# Substitutions in a minibinder against a Rhizobiaceae restriction endonuclease

The starting design is a 66-residue minibinder of two helices joined by a loop, modelled against a largely helical surface of a restriction endonuclease from Rhizobiaceae. All structures and binding effects described here are computed, not measured.

Target sequence: MKVMGTIEQCREKLWSDLNQLLAAIRAISLESLSSVDDAMSVLFSLRKKIYEDLNQIQHEHALIKALEWLIVYRPAVQTFNWHWNPRSTGTMNEPDLQGIFGDEVRIAAEVTTSGNPKGVIDNRMAKTLAKLSIMSGDRFYFVVSPSMAKRARTKVAKSGYEIVVVDLSEAI

Starting binder: MSRKRALELKDEFGEIMDEMIEEIDYLFVKFGYYSGAKKPPETEKEKKIVLKLMKKFRKFAKKLKE

Predicted starting complex, target first:
């Protein structure tokens, strides 16, 4: 996990990452082309770069909004040492967002930017909620769509998890 | 572009980028790029489709200087 810093520092990082993506799109799009085959290669590179970086930027934004929501919900959390995983690095046993006070984990949260709780996304939600359910502290699952929130609340209720589901869709 | 403006436009740019990714994917399915089974574009009509999408990206890239 990485130290999150202040919300303003996180906004600066988000701005920097967005600027780097835009600069990369500009540079790749303006490459000299000698053939249609070169154009196909350029389009493949653009697709890859946009897909990878845009997903990261959307996740970073949602993490910032999750922390802002937590501060409104419980202002005392501003004094915690916040850590995050902005890249979402696979199957690690660490949450996306973690608030520490002293040596104690007080808040653990997962954040997803997926919009539709079907198929692979539904299975990943179940695994994420199970992972989160055994973590220390107050546990939150942040989503960015009402359908994701409804589905997550159903799973939480059926499993008896102590997890608060929060829909950030109006904040995003 | 100011920091505040860029952050407010992030979701709008995300929607535009998703649409452009879909256009690229349509092109690559059409020419078998993902399957490896089809030839690259050969006719003037096929080449125009590819170059039209490149022109769209170049136009977008010029707007990003703001």
């Amino acid at each position: 996990m990485k130290v999150m810093g202040t919300i303003e520092q996180c906004r600066e990082k988000l701005w920097s990452d967005l600027n780097q993506l835009l600069a990369a799109i500009r540079a790749i799009s303006l490459e000299s082309l000698s053939s249609v085959d070169d154009a196909m290669s350029v389009l493949f590179s653009l697709r890859k770069k946009i897909y990878e970086d845009l997903n990261q930027i959307q996740h970073e934004h949602a993490l910032i909004k999750a922390l802002e929501w937590l501060i409104v919900y419980r202002p005392a959390v501003q004094t915690f040492n916040w850590h995050w995983n902005p890249r979402s690095t696979g199957t690690m046993n660490e949450p996306d967002l973690q608030g520490i006070f002293g040596d104690e984990v007080r808040i653990a949260a997962e954040v997803t930017t997926s919009g539709n709780p079907k198929g692979v996304i539904d299975n990943r939600m179940a695994k994420t909620l199970a992972k989160l359910s055994i973590m220390s502290g107050d546990r939150f699952y942040f989503v960015v769509s009402p359908s994701m929130a409804k589905r997550a609340r159903t799973k939480v209720a059926k499993s008896g998890y102590e997890i608060v589901v929060v829909d950030l869709s109006e904040a995003i | 572009m100011s920091r505040k403006r860029a952050l407010e436009l992030k979701d709008e740019f995300g929607e535009i980028m998703d649409e452009m990714i879909e256009e690229i994917d349509y092109l690559f399915v059409k020419f078998g790029y993902y399957s490896g089974a089809k030839k690259p574009p050969e006719t003037e009509k096929e080449k125009k489709i590819v170059l039209k999408l490149m022109k769209k990206f170049r136009k977008f890239a010029k707007k990003l200087k703001e």

Binder helix 1 lies along target Leu43, Arg47, Ile50 and Tyr51, with salt bridges from binder Arg3 to target Glu8 and Glu12, and from binder Asp25 to target Arg47. The loop rests on target Val36 and Met40, and helix 2 runs from Val36 past Leu43 to Leu22 and Ile25.

## 1. M54I

The binder is modified through M54I, and its predicted affinity falls. In the baseline, the best design so far, Met54 of helix 2 contacts target Ser29, Leu33, Ala39, Val42 and Leu43. Isoleucine is also hydrophobic, but shorter and branched near the backbone. The variant has no reliable pose, so the cause is unclear, and Met54 stays.

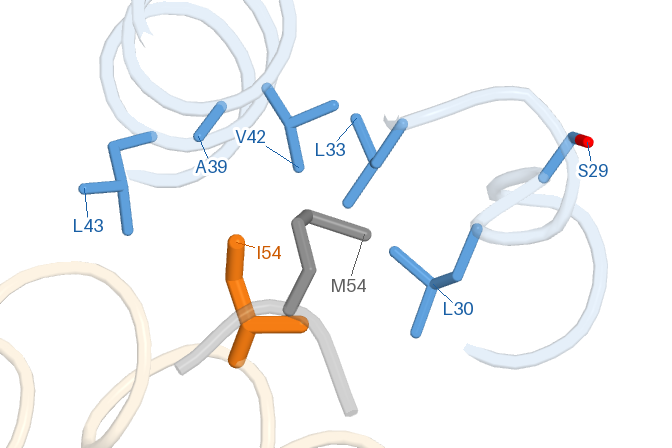
M54I beside target Leu33, Ala39, Val42 and Leu43, with the old side chain gray, the new one orange and target residues blue. Dashes in these pictures mark polar contacts in a single prediction; only those that persist from model to model count as bonds in the text.

## 2. R3V, I21W and V50W

Compared with the baseline, R3V, I21W and V50W produce looser predicted binding. In helix 1, valine cannot keep the salt bridges of Arg3. Tryptophans replace Ile21, against target Arg47, Ile50 and Tyr51, and Val50 of helix 2, against target Val36 and Met40. Lost charge pairing or crowding could explain why the variant finds no dependable placement. It is discarded.

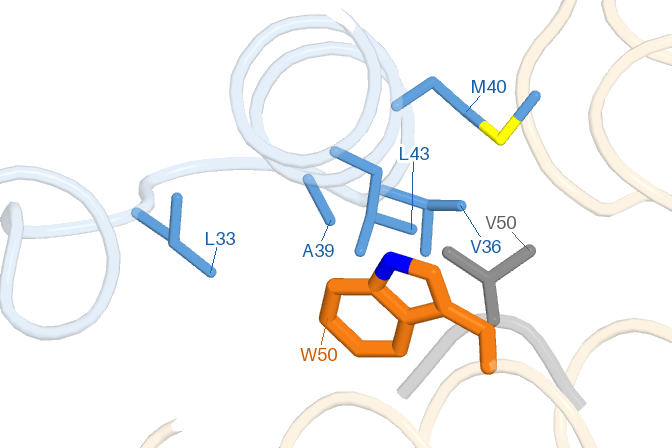
V50W, laid onto the earlier design's pose, near target Val36, Met40 and Leu43.

## 3. F57I

F57I is likely a setback for binding. Phe57 of helix 2 sets its ring against target Leu43, Leu46 and Ile50, a hydrophobic patch that the smaller isoleucine may cover poorly. The variant's pose is uncertain, and the baseline stands.

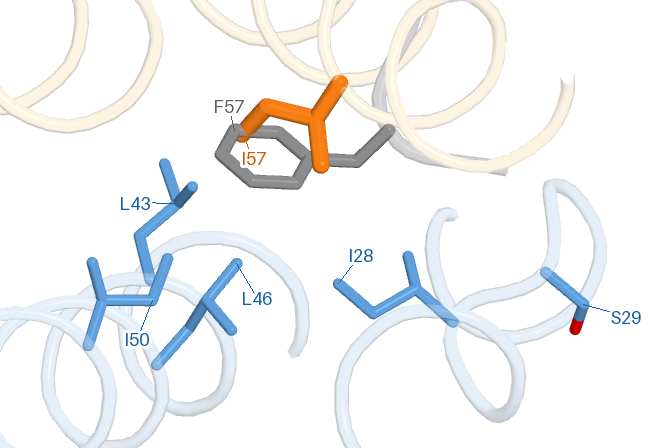
F57I near target Leu43, Leu46 and Ile50.

## 4. F28L, Y33R and L64N

F28L, Y33R and L64N may render the binder less potent at binding the target. Phe28 of helix 1 and Tyr33 of the loop share target Met40, with Phe28 also reaching Leu43 and Phe44. Leu64 of helix 2 meets target Leu22 and Ile25. Each replacement is smaller or more polar, plausibly weakening this packing, but none can be singled out. No convincing complex emerges, and all are dropped.

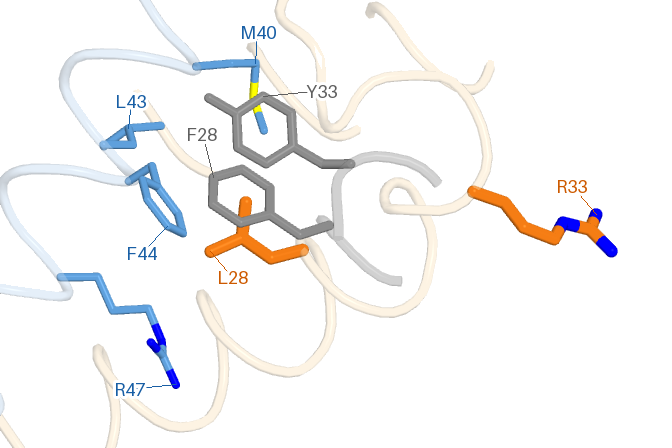
F28L and Y33R near target Met40, Leu43, Phe44 and Arg47.

## 5. F57K

For F57K, the computed binding verdict is unfavorable. Lysine replaces the ring facing target Leu43, Leu46 and Ile50 with a flexible, charged chain, and the model cannot place the variant confidently. Together with F57I, this suggests that the site needs a broad nonpolar surface. Phe57 is kept.

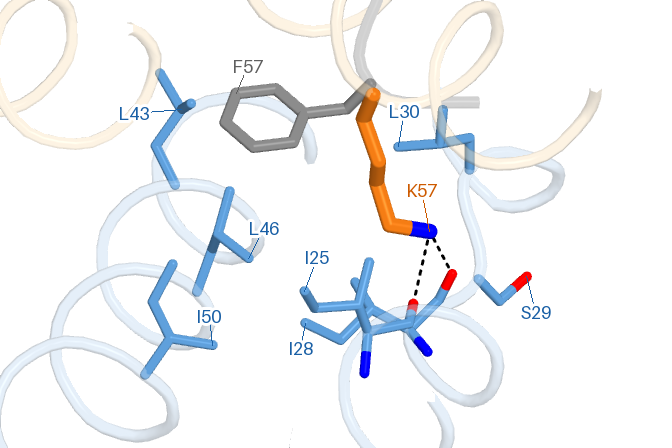
F57K near target Leu43, Leu46 and Ile50.

## 6. F13L, I21V and M54I

The complex bearing F13L, I21V and M54I is likely far tighter than the baseline complex. In helix 1, Phe13 has no persistent contact, whereas Leu13 engages target Ile25 and Leu54. Val21 keeps target Arg47 and Tyr51 but releases Ile50. Ile54 retains the methionine's partners except target Ser29.

Elsewhere, binder Ala6 gains target Leu18, and binder Lys10 forms a hydrogen bond to target Gln58. A few contacts lapse, including the hydrogen bond from binder Tyr34 to target Arg47. Smaller side chains may let the helices seat differently. M54I alone is unfavorable, so its effect may depend on its companions, and no single substitution can be credited. All three enter the new baseline.

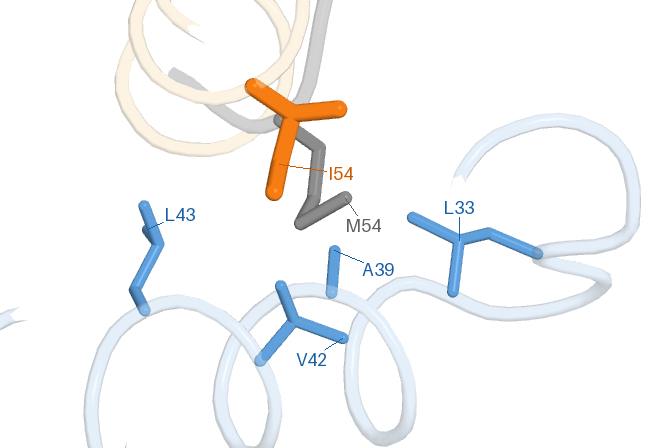
M54I, with the old binder laid onto the new pose, beside target Leu33, Ala39, Val42 and Leu43.

## 7. M1R, A6E and L13I

With M1R, A6E and L13I, predicted affinity falls sharply. Charges replace the terminal Met1, on target Leu22, and Ala6 of helix 1, on target Trp15 and Leu18. Isoleucine reshapes the contact of Leu13 with target Ile25 and Leu54. Charge against nonpolar surface is a plausible cause, though no trustworthy pose is available to check it. None is retained.

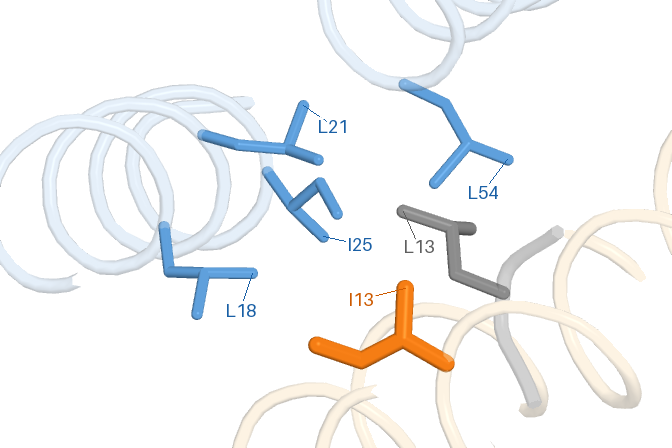
L13I near target Leu18, Leu21, Ile25 and Leu54.

## 8. L7F

L7F produces predicted binding about equivalent to the baseline's. Leu7 of helix 1 only grazes target Leu14, Leu18 and His61, while phenylalanine rests against all three. Binder Met1 loses target Leu22, which may offset the added packing. Leu7 stays.

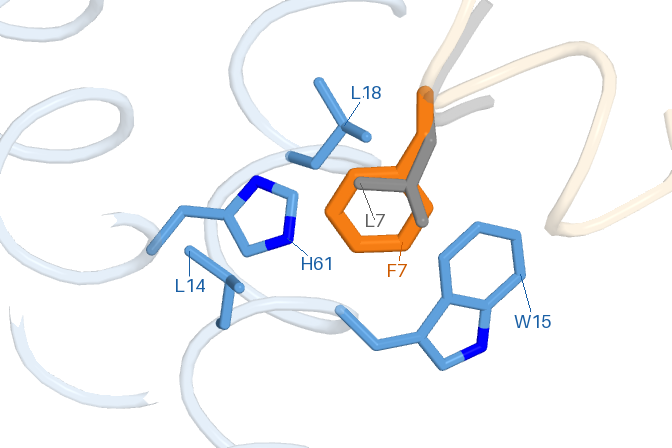
L7F near target Leu14, Trp15, Leu18 and His61.

## 9. D11S

D11S is likely a wash for binding. Asp11 of helix 1 brushes target Gln58, and serine has no lasting partner. Contacts shift both ways elsewhere, but this peripheral charge appears to contribute little. The baseline is unchanged.

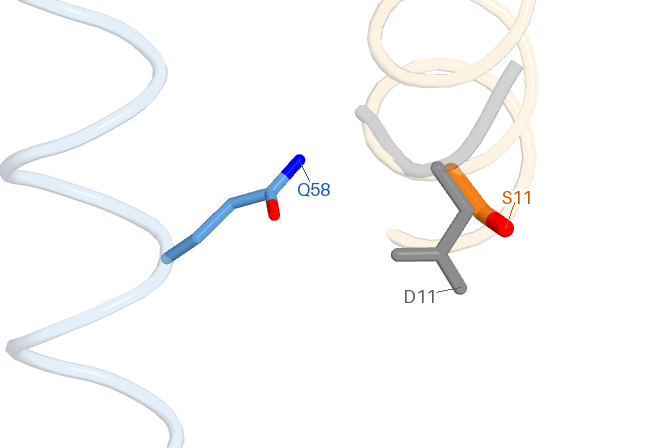
D11S near target Gln58.

## 10. I24V

I24V may render the binder more potent at binding the target. Ile24 of helix 1 contacts target Leu43 and Arg47, whereas valine only skims Leu43. However, binder Met20 gains target Leu43, and binder Met17 trades target Leu46 for Ile50 and Leu54. Binder Leu27 and Pro41 lose target Met40. Removing one methyl group may let the neighboring methionines settle better. The variant becomes the baseline.

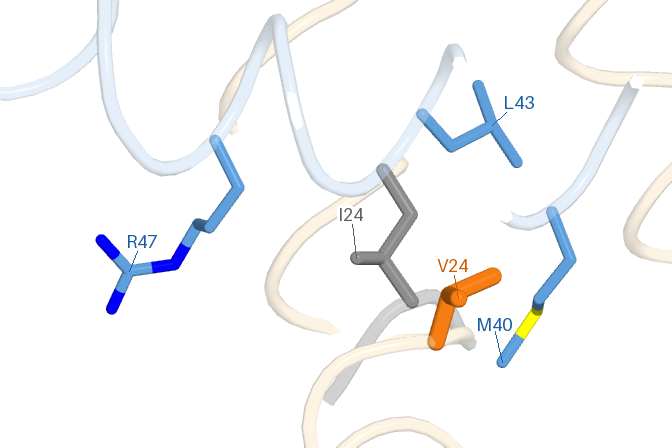
I24V near target Met40, Leu43 and Arg47.

## 11. G14A, F31M and L64I

For G14A, F31M and L64I, the computed verdict is neutral. In helix 1, Ala14 remains as marginal to target Leu54 and Gln58 as glycine, and Met31 loses a faint contact with target Met40. Ile64 preserves the leucine's packing on target Leu22, Ile25 and Arg26. These modest changes seem tolerated together, but are not adopted.

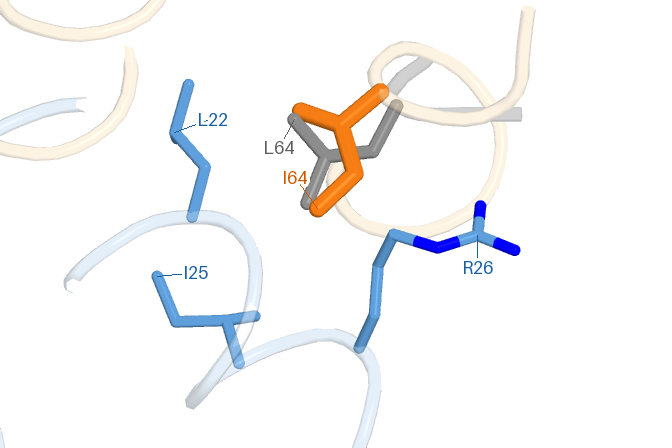
L64I near target Leu22, Ile25 and Arg26.

## 12. L7R, L13K and L64W

The complex bearing L7R, L13K and L64W is likely far looser than the baseline complex. Arginine replaces a leucine on target His61, lysine introduces charge by target Ile25 and Leu54, and tryptophan adds bulk by target Leu22, Ile25 and Arg26. Buried charge or crowding could account for the unresolved pose. All three leucines stay.

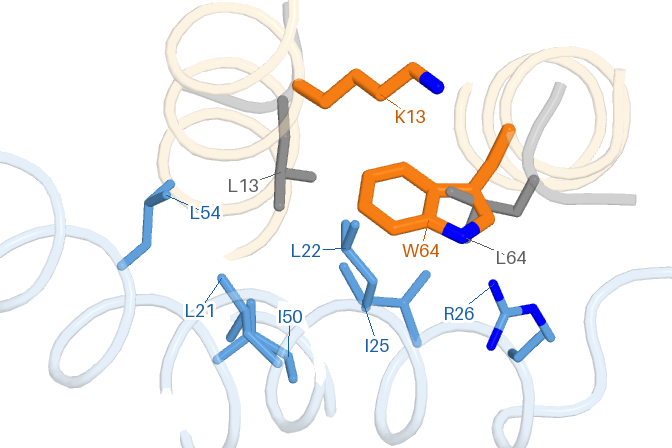
L64W and L13K, laid onto the earlier design's pose, near target Leu22, Ile25, Arg26 and Leu54.

## 13. K65E

With K65E, predicted affinity holds steady. Near the end of helix 2, neither lysine nor glutamate maintains a target contact, which probably explains why reversing the charge matters so little. Lys65 remains.

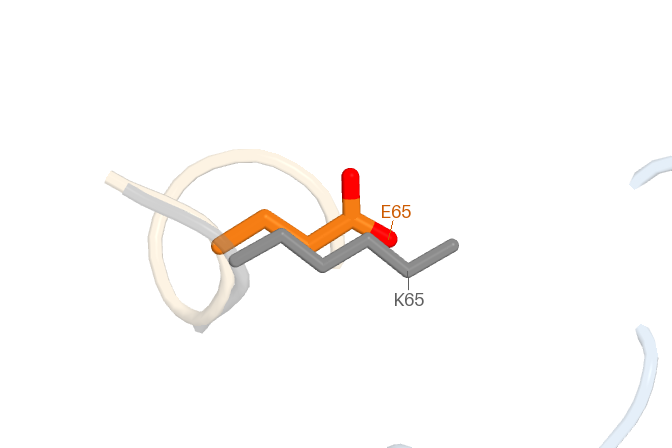
K65E, with no target residue close enough to be drawn.

## 14. L53I

L53I produces much the same predicted binding as the baseline. Both isomers reach target Leu43 from helix 2. Binder Val50 loses target Leu43 and binder Phe57 loses target Leu30, without evident cost. The substitution is not carried forward.

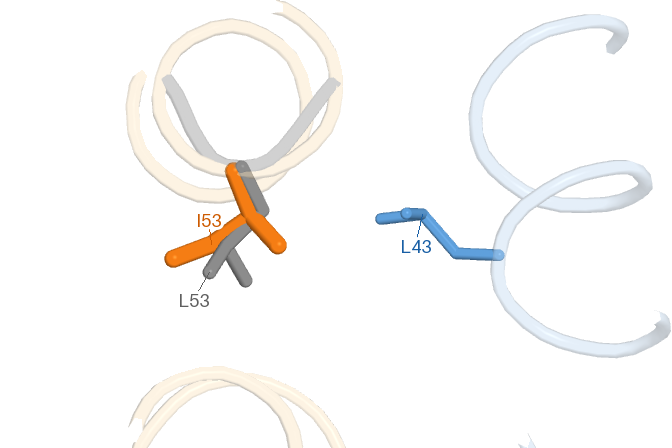
L53I beside target Leu43.

## 15. L13V, D25W and V50Q

L13V, D25W and V50Q are likely a large setback for binding. Valine shortens the reach toward target Ile25 and Leu54, tryptophan cannot form the salt bridge to target Arg47, and glutamine brings a polar amide to target Ala39, Met40 and Leu43. Any of these could contribute, and the model settles on no firm pose. The baseline stands.

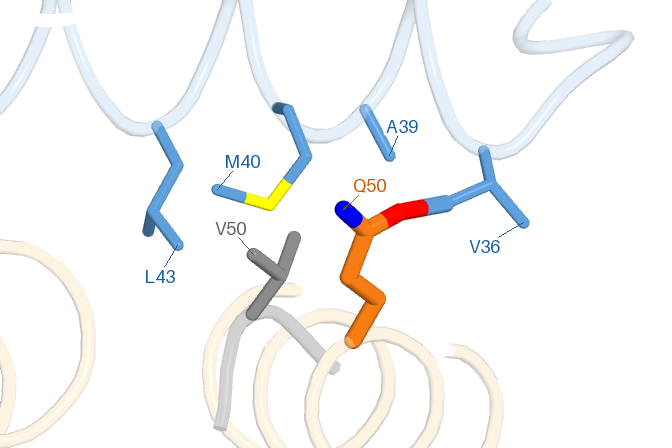
V50Q near target Val36, Ala39, Met40 and Leu43.

## 16. M1F, M20H and I54V

M1F, M20H and I54V may render the binder less potent at binding the target. Phe1 loses the methionine's light touch on target Leu22 and Arg26, and His20 loses target Leu43 and Arg47. Val54 keeps only target Ala39 of the isoleucine's four partners. Thinner hydrophobic packing, along with loss of the hydrogen bond from binder Lys10 to target Gln58, probably outweighs the contacts gained elsewhere. The variant is set aside.

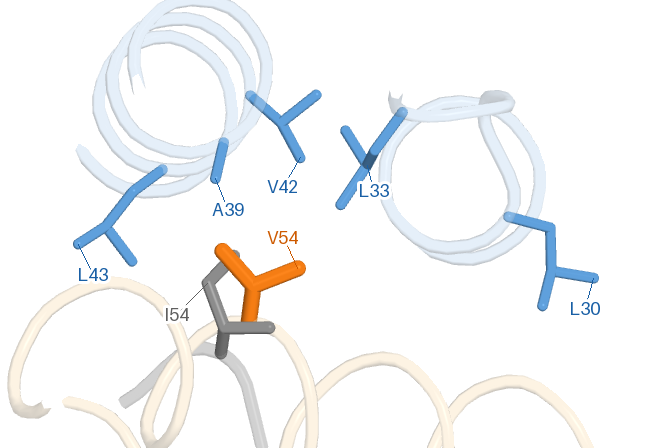
I54V near target Leu33, Ala39, Val42 and Leu43.

## The best design and what the target favors

The best design is variant 10, carrying F13L, I21V, I24V and M54I. It has a confidently modelled interface and is predicted to bind far better than the start.

Final binder: MSRKRALELKDELGEIMDEMVEEVDYLFVKFGYYSGAKKPPETEKEKKIVLKLIKKFRKFAKKLKE

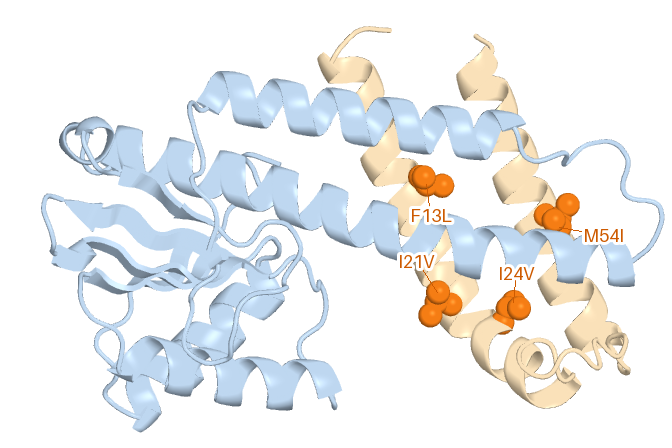
The final complex, with the target pale blue, the binder pale orange and side chains that differ from the start as orange spheres.

The predictions favor hydrophobic coverage centered on target Leu43, supplied by binder Met20, Phe28, Val50, Leu53, Ile54 and Phe57. The clearest single-position evidence supports phenylalanine at 57 and valine over isoleucine at 24. Leu13, Val21 and Ile54 are favored as a set. Binder Met17 covers target Ile50, Tyr51 and Leu54, while a medium aliphatic residue at 64 suits target Leu22 and Ile25.

Polar contacts flank this core, pairing binder Arg3 with target Glu8, binder Asp25 with target Arg47, and binder Lys10 with target Gln58 and His61. Binder positions 11 and 65 tolerate the changes tried.

The predictions disfavor charged or polar groups on the nonpolar face, tryptophan at already packed sites and removal of salt bridges, although most of this evidence comes from combined substitutions. They favor side chains that fit together, since added contacts at one position need not improve the whole interface.